# Mutations in a nanobody designed against a bacterial YdhG-like domain-containing protein

Target sequence: MPSDTSVDEALDRATGPRRGEVTELLELFEHVAQRPPVVWAERIVGFGQYAYAYDSGREGIAPEIAFASGSKHTLYLVEGFAERWPDLLERLGPHRTSSACLYLTRLSAVDQDVLRELLDRSLAVIRDVHGDGK

Starting nanobody, numbered sequentially along the chain: QLQLVETGGGLVKPGGSLRLSCVVSGFTISEDFMAWVRQAPGKELEWVSDIYQILETIYYADSVKGRFTISTDNAKNTLYLQMSSLKPEDTAVYYCARIRMIDGRELIYWGQGTQVTVSS

Structure prediction before any mutation:
């Protein structure tokens, strides 16, 4: 859920060399999404918004793309992105993945063009499935 | 191999407490959407509670709010449901579930369930 925490407060959670990388992440995500940043859960810098519903009828909202920076950068992408684009991940550089998260220790250690392509593709899937949100 | 194994069910008197456990292997619960779902005899499935640690969200059905608490132990890859102030209408088979949302569609992986019976 969106929170009253400022973007600056959320970015200030980054530690070590990531403190020098958060502005670049912010600019990259804002450029890709073409949406202003909104802080979620007091720490996640999200861009755009979409609604989802379970088959049970339960509903929620989520950012279309987002990141959080602390002792690593966590990038929030479409569910199953690693199965969709394994070729991009092979070219990206050092990372770890989960079902919906891409983890980077250092932004400077990955291929920025590959990263941008991954974000573009993730966002396109979200917008195709859920429609172009705010 | 993905597995979800529920334990902790049993017979309990009204007003009593139980803690259900779901030990998971094949995926990491801190990175997935996890739920407790129950089915009372002759009834439809009812979503009891869920947790999505990625976005730090928790849900409870109105029928259990204030009485049930969902939690996790990420080191043990285990999901819990602490049930208190139990009522006869809480009698059901309780399932642990992993939910994925692929292209706007739910894909649900179920455990085998554990029976909870609340009776005098």
């Amino acid at each position: 859920m969106p929170s009253d925490t400022s973007v600056d407060e959320a970015l200030d959670r980054a530690t070590g060399p990531r403190r020098g990388e958060v502005t670049e992440l912010l600019e990259l995500f804002e450029h890709v999404a073409q949406r202003p940043p909104v802080v979620w859960a007091e720490r996640i810098v999200g861009f755009g918004q979409y609604a989802y519903a379970y088959d049970s009828g339960r509903e929620g909202i989520a950012p279309e793309i987002a990141f959080a920076s602390g002792s690593k950068h966590t990038l929030y992408l479409v569910e199953g992105f690693a199965e969709r684009w394994p070729d991009l991940l092979e070219r990206l550089g050092p990372h770890r993945t989960s079902s919906a998260c891409l983890y980077l220790t250092r932004l400077s250690a990955v291929d920025q063009d590959v990263l941008r392509e991954l974000l573009d593709r993730s966002l396109a899937v979200i917008r195709d499935v859920h429609g172009d949100g705010k | 191999q993905l597995q979800l194994v529920e334990t902790g069910g049993g017979l309990v008197k009204p007003g009593g407490s139980l803690r259900l456990s779901c030990v998971v292997s094949g995926f990491t619960i801190s990175e997935d959407f996890m739920a407790w779902v129950r089915q009372a005899p002759g009834k439809e499935l009812e979503w009891v509670s869920d947790i999505y640690q990625i976005l730090e969200t928790i849900y409870y059905a109105d029928s259990v709010k204030g009485r049930f608490t969902i939690s996790t132990d990420n080191a043990k890859n285990t999901l819990y449901l602490q049930m208190s102030s139990l009522k006869p209408e809480d009698t059901a088979v309780y399932y642990c579930a992993r939910i994925r949302m692929i292209d706007g569609r739910e894909l649900i992986y179920w455990g085998q369930g554990t029976q909870v019976t609340v009776s005098s």

All structures and binding outcomes described here were predicted by computation, and none was measured.

## CDR2 and CDR3

In the first trial, Asp50Gln in CDR2 reduced predicted binding relative to the starting design. Binder Asp50 had formed a salt bridge with target Arg58, whereas the mutant could not be placed reliably on the target. Glutamine is longer and uncharged, so loss of the charge pair was a likely cause.

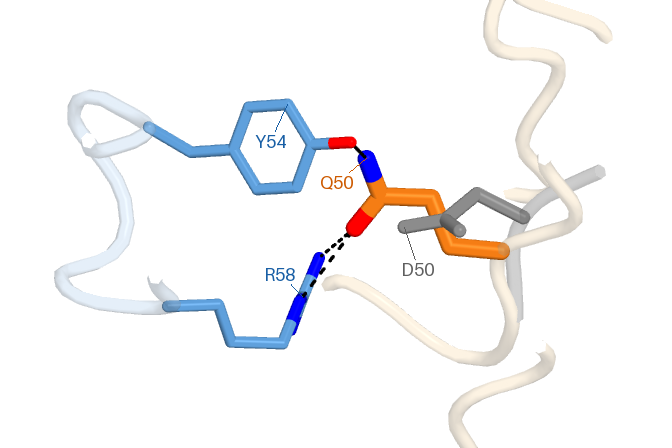
Asp50Gln is shown with target Tyr54 and Arg58, with the old side chain in gray, the new one in orange and target residues in blue. The close-ups each come from a single predicted structure, whose polar contacts are dashed; the text goes by what most predictions agree on, which may be fewer bonds.

Predicted binding was also reduced by Gly104Tyr in CDR3. Binder Gly104 had only grazed target Val129, a helix residue, and the mutant's binding mode was uncertain. The ring may have been too bulky, or the loop may have needed the backbone freedom of glycine.

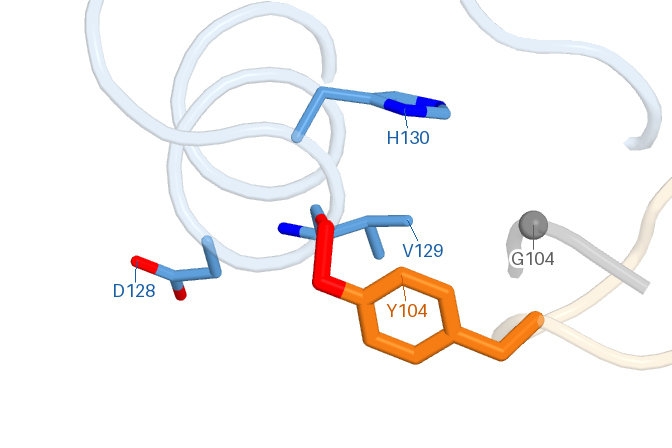
Gly104Tyr is shown with target Asp128, Val129 and His130.

The third trial combined Asp103Glu with Gly104Glu and reduced predicted binding. Binder Asp103 had made a salt bridge with target Arg84, but no dependable complex emerged for the double mutant. Glutamate kept the charge at position 103, so its extra length, the replacement of glycine, or both could have been responsible.

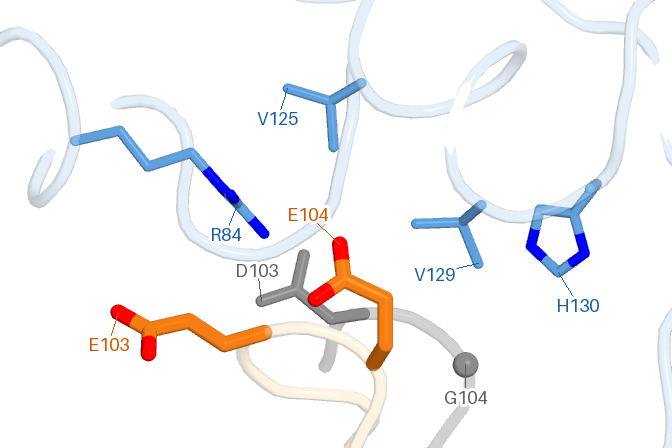
Asp103Glu and Gly104Glu are shown with target Arg84, Val125, Val129 and His130.

With Glu106His, further along CDR3, predicted binding was reduced. Binder Glu106 had rested against target Tyr54 and Asp55 and hydrogen-bonded to the Asp55 backbone, although this brought like charges together. Histidine removed the binder's negative charge there, but its ring may have fitted poorly; the model was too uncertain to tell. The starting design remained the running best.

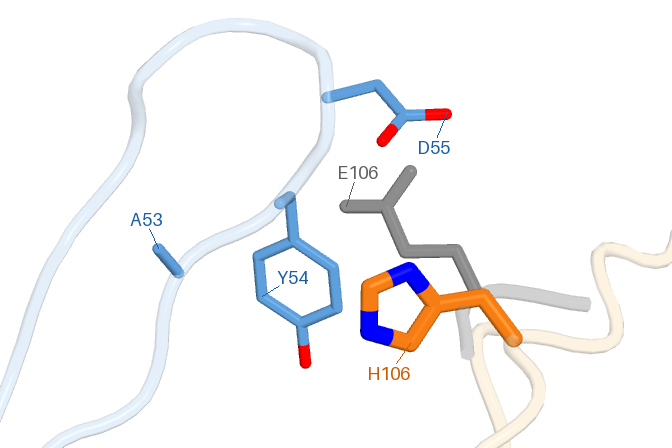
Glu106His is shown with target Ala53, Tyr54 and Asp55.

## Around the target's Tyr54–Arg58 segment

Tyr59Trp and Glu106Gln, introduced together, greatly improved predicted binding. In CDR2, Tyr59 had lain against target Arg58, and the larger tryptophan reached target Ser56 as well. Gln106 retained the glutamate's contacts and replaced the charge repulsion with a further hydrogen bond to target Asp55, as an amide can donate to a carboxylate.

Elsewhere, binder Glu31 and Thr57 gained hydrogen bonds to target Ser98 and Arg58, respectively, and binder Leu55 met target Trp40, while binder Ile54 lost contact with target Cys101. This trial alone could not divide the credit between the mutations. Both were carried into the new running best.

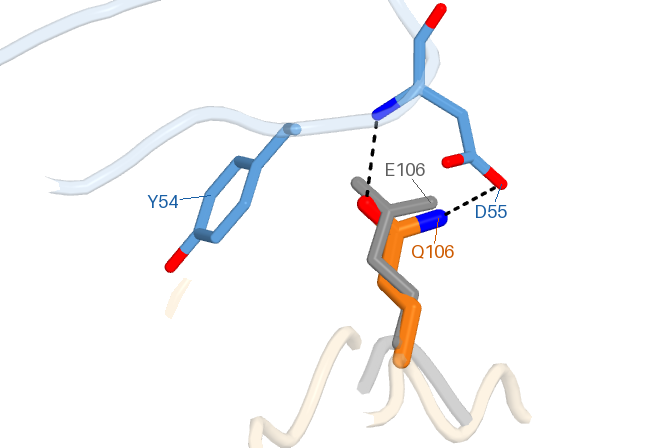
Glu106Gln is shown with target Tyr54 and Asp55.

The reversion Trp59Tyr, which left Gln106 in place, reduced predicted binding. The nanobody adopted a different orientation, with Tyr59 against target Glu42 instead of Ser56 and Arg58. Tryptophan therefore appeared to contribute in its own right, perhaps because its broad ring steadied the binder against the arginine.

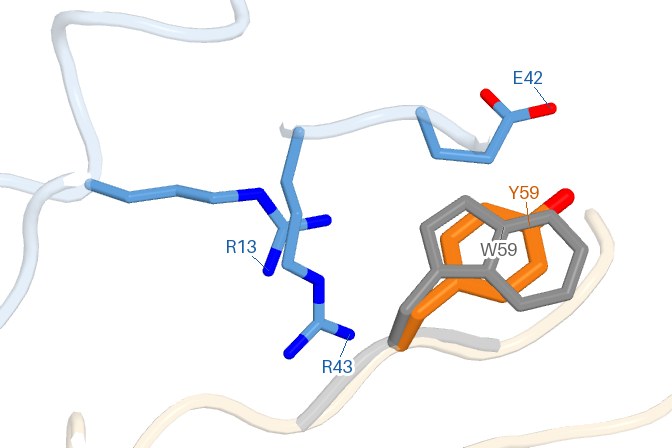
Trp59Tyr is shown with target Arg13, Glu42 and Arg43, with the previous binder superimposed on the new orientation.

Gln106Tyr greatly reduced predicted binding. The glutamine had contacted target Tyr54 and hydrogen-bonded to Asp55, and no trustworthy arrangement was found with tyrosine. As with histidine, a rigid ring probably could not reproduce the geometry of a slender, flexible side chain.

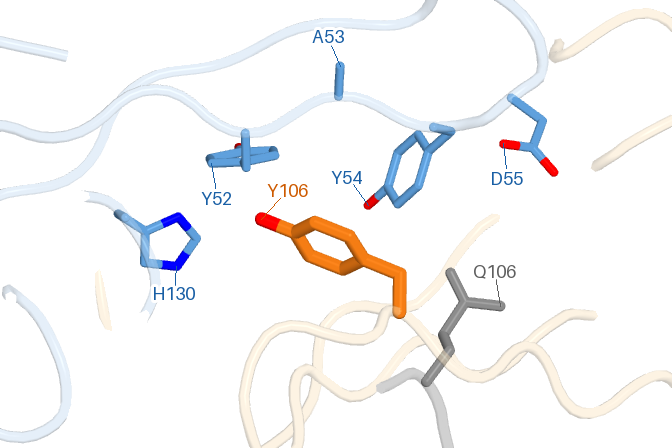
Gln106Tyr is shown with target Tyr52, Ala53, Tyr54, Asp55 and His130.

When Ile54Trp in CDR2 was paired with Gln106Gly, predicted binding was again greatly reduced. Binder Ile54 had sat against target Tyr76, with its backbone hydrogen-bonded to target Arg43. The mutant's placement was unresolved. Tryptophan may have crowded that site, and glycine removed the side chain that engaged target Tyr54 and Asp55, but the effects could not be separated.

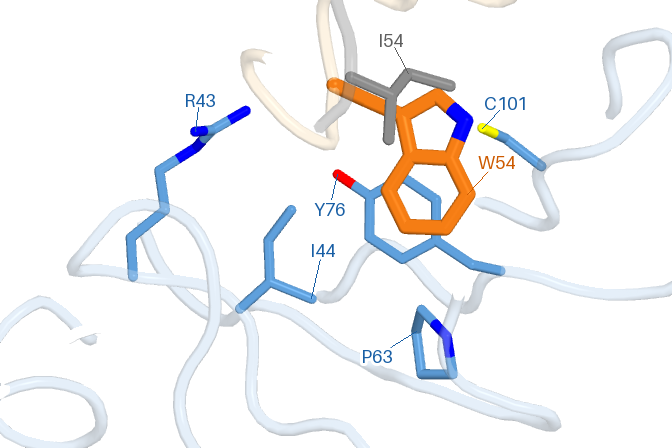
Ile54Trp is shown with target Arg43, Ile44, Pro63, Tyr76 and Cys101.

## Around target Tyr54, Arg58 and Glu79

Phe33Lys in CDR1 improved predicted binding. Binder Phe33 had contacted target Tyr52, Tyr54 and Arg58. Lysine stayed against the tyrosines and added a salt bridge to target Glu79, suggesting that its hydrocarbon stem substituted for the ring while its charged tip complemented the nearby acid.

The backbone of binder Met101 also gained a hydrogen bond to target Glu79. Binder Ile54 regained target Cys101 but lost its bond to Arg43, and binder Glu31 lost its hydrogen bonds to target Ser98 and Tyr103. This design became the running best.

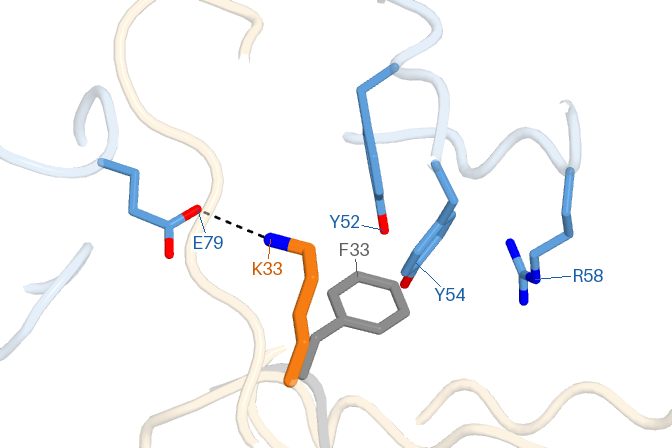
Phe33Lys is shown with target Tyr52, Tyr54, Arg58 and Glu79.

In the next trial, Asp50Leu greatly reduced predicted binding. Aspartate had both touched target Arg58 and paired with its charge, whereas leucine lay against target Tyr54. Recovered bonds from binder Glu31 to target Tyr103 and from binder Ile54 to target Arg43 did not compensate. Together with Asp50Gln, this pointed to a need for negative charge at position 50.

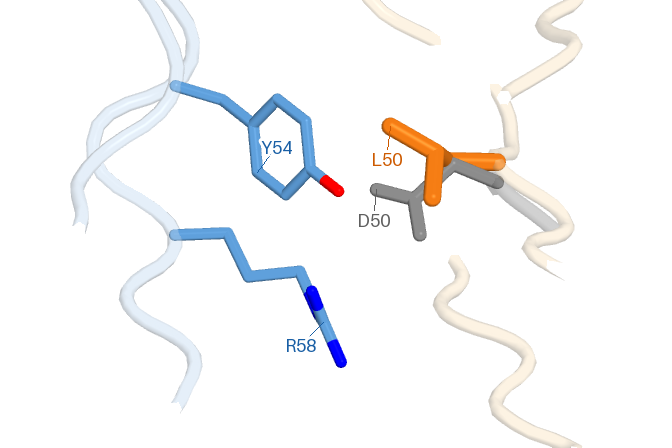
Asp50Leu is shown with target Tyr54 and Arg58.

The reversion Gln106Glu left predicted binding greatly reduced. Glutamate kept the contacts with target Tyr54 and Asp55, including the backbone hydrogen bond, but the additional bond to Asp55 gave way to repulsion. Binder Lys33 also lost target Tyr52 and Glu79, instead hydrogen-bonding to Tyr54 near the like-charged Arg58. Because glutamine and glutamate are almost identical in shape, the result suggested that the neutral amide itself mattered.

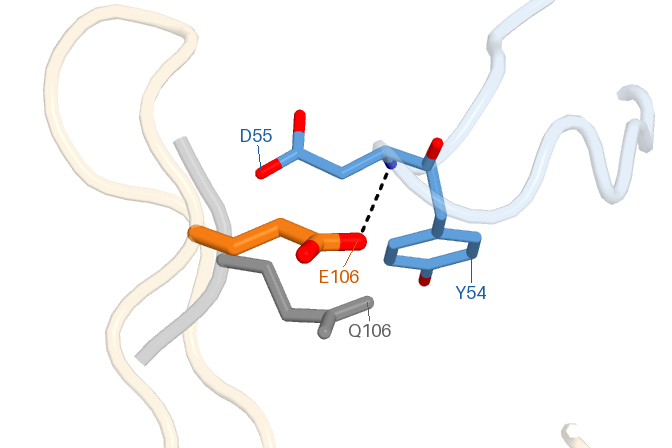
Gln106Glu is shown with target Tyr54 and Asp55.

Trp59Asp likewise greatly reduced predicted binding. Tryptophan had leaned on target Arg58, and the aspartate variant yielded no well-defined complex. Although an acid could in principle pair with arginine, this position seemed to need a large aromatic surface.

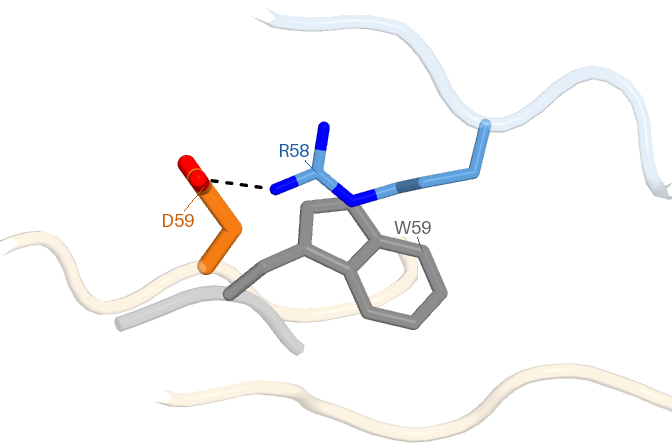
Trp59Asp is shown with target Arg58.

## Around target Arg43, Arg58 and Arg84

With Glu56Leu in CDR2, predicted binding was improved. Binder Glu56 had touched target Ala41 and formed a salt bridge with Arg43, and leucine kept only the Ala41 contact. Binder Glu31 regained its hydrogen bond to target Tyr103 and settled against it, binder Asp50 gained contact with target Tyr54, and binder Ile54 parted from target Cys101.

The local contacts did not readily explain the gain. A nonpolar neighbor may have suited Ala41, and salt bridges can contribute little once the cost of shedding water is paid. Leu56 was retained in the running best.

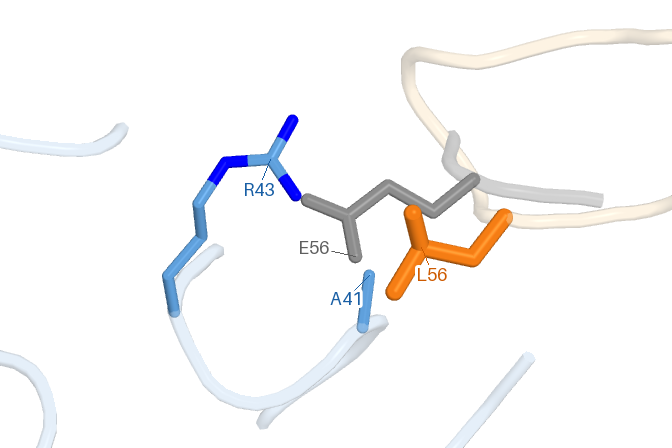
Glu56Leu is shown with target Ala41 and Arg43.

Restoring two starting residues through Lys33Phe and Trp59Tyr greatly reduced predicted binding. Phe33 contacted target Tyr54 and Arg58 but lacked the lysine's Tyr52 contact and Glu79 salt bridge, while Tyr59 offered Arg58 a smaller ring. New hydrogen bonds from binder Glu31 to target Ser98 and from binder Arg98 to target Ser99 did not offset this. The outcome agreed with the earlier single mutations, although each reversion's share was unknown.

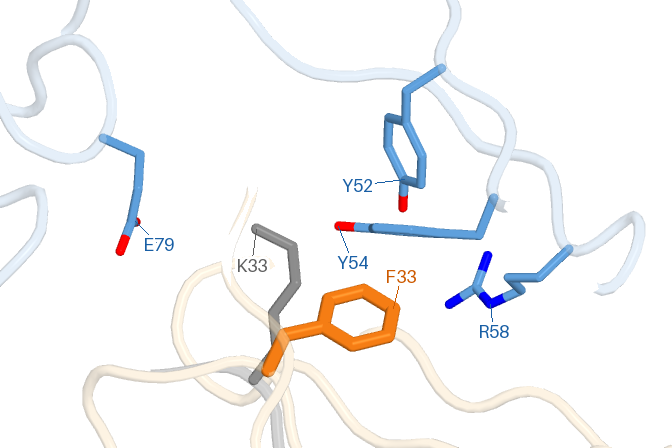
Lys33Phe is shown with target Tyr52, Tyr54, Arg58 and Glu79.

After Asp103Lys in CDR3, predicted binding was greatly reduced. The salt bridge to target Arg84 disappeared, and lysine made only glancing contact with Arg84 and Val129. Binder Arg100 also lost its salt bridge to target Glu83, and binder Met101 its contact with target Tyr54. Placing a positive charge opposite the arginine probably unsettled the wider loop.

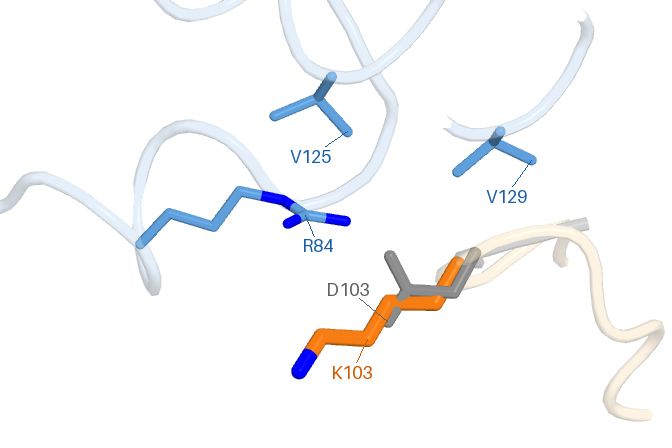
Asp103Lys is shown with target Arg84, Val125 and Val129.

## The interface as a whole

The best design overall carried Phe33Lys, Glu56Leu, Tyr59Trp and Glu106Gln. Its predicted binding was greatly improved over the start, and its interface was modelled with confidence.

Final nanobody: QLQLVETGGGLVKPGGSLRLSCVVSGFTISEDKMAWVRQAPGKELEWVSDIYQILLTIWYADSVKGRFTISTDNAKNTLYLQMSSLKPEDTAVYYCARIRMIDGRQLIYWGQGTQVTVSS

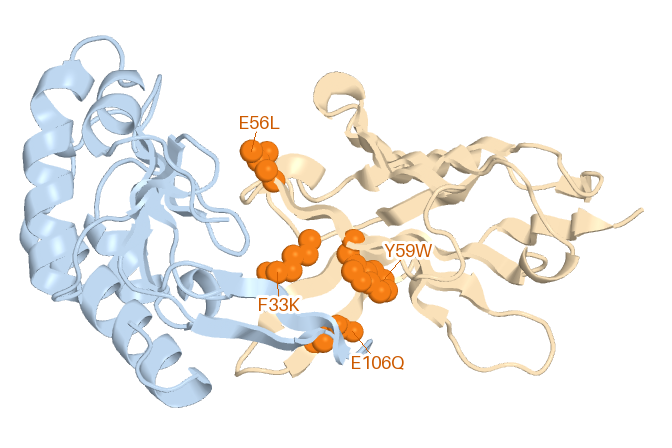
The final complex is shown with the target in pale blue, the binder in pale orange and the side chains that differ from the start as orange spheres.

The predictions favored a binder that engaged the target's Tyr52–Arg58 stretch with all three CDRs. On the binder, this meant aspartate at 50 and tryptophan at 59 against target Arg58, glutamine at 106 beside target Asp55, and lysine at 33 linking target Tyr52 and Tyr54 with Glu79. They also favored aspartate at 103 opposite target Arg84, and leucine over glutamate at 56 beside target Ala41. Binder Ile54, Leu55, Ile99 and Met101 supplied further nonpolar contacts, although none was tested alone.

The predictions argued against removing the acid at binder position 50, reversing the charge at 103, shrinking the side chain at 59, or placing an acid or a ring at 106. Glycine was best left at 104, where both trials that introduced a larger residue reduced predicted binding.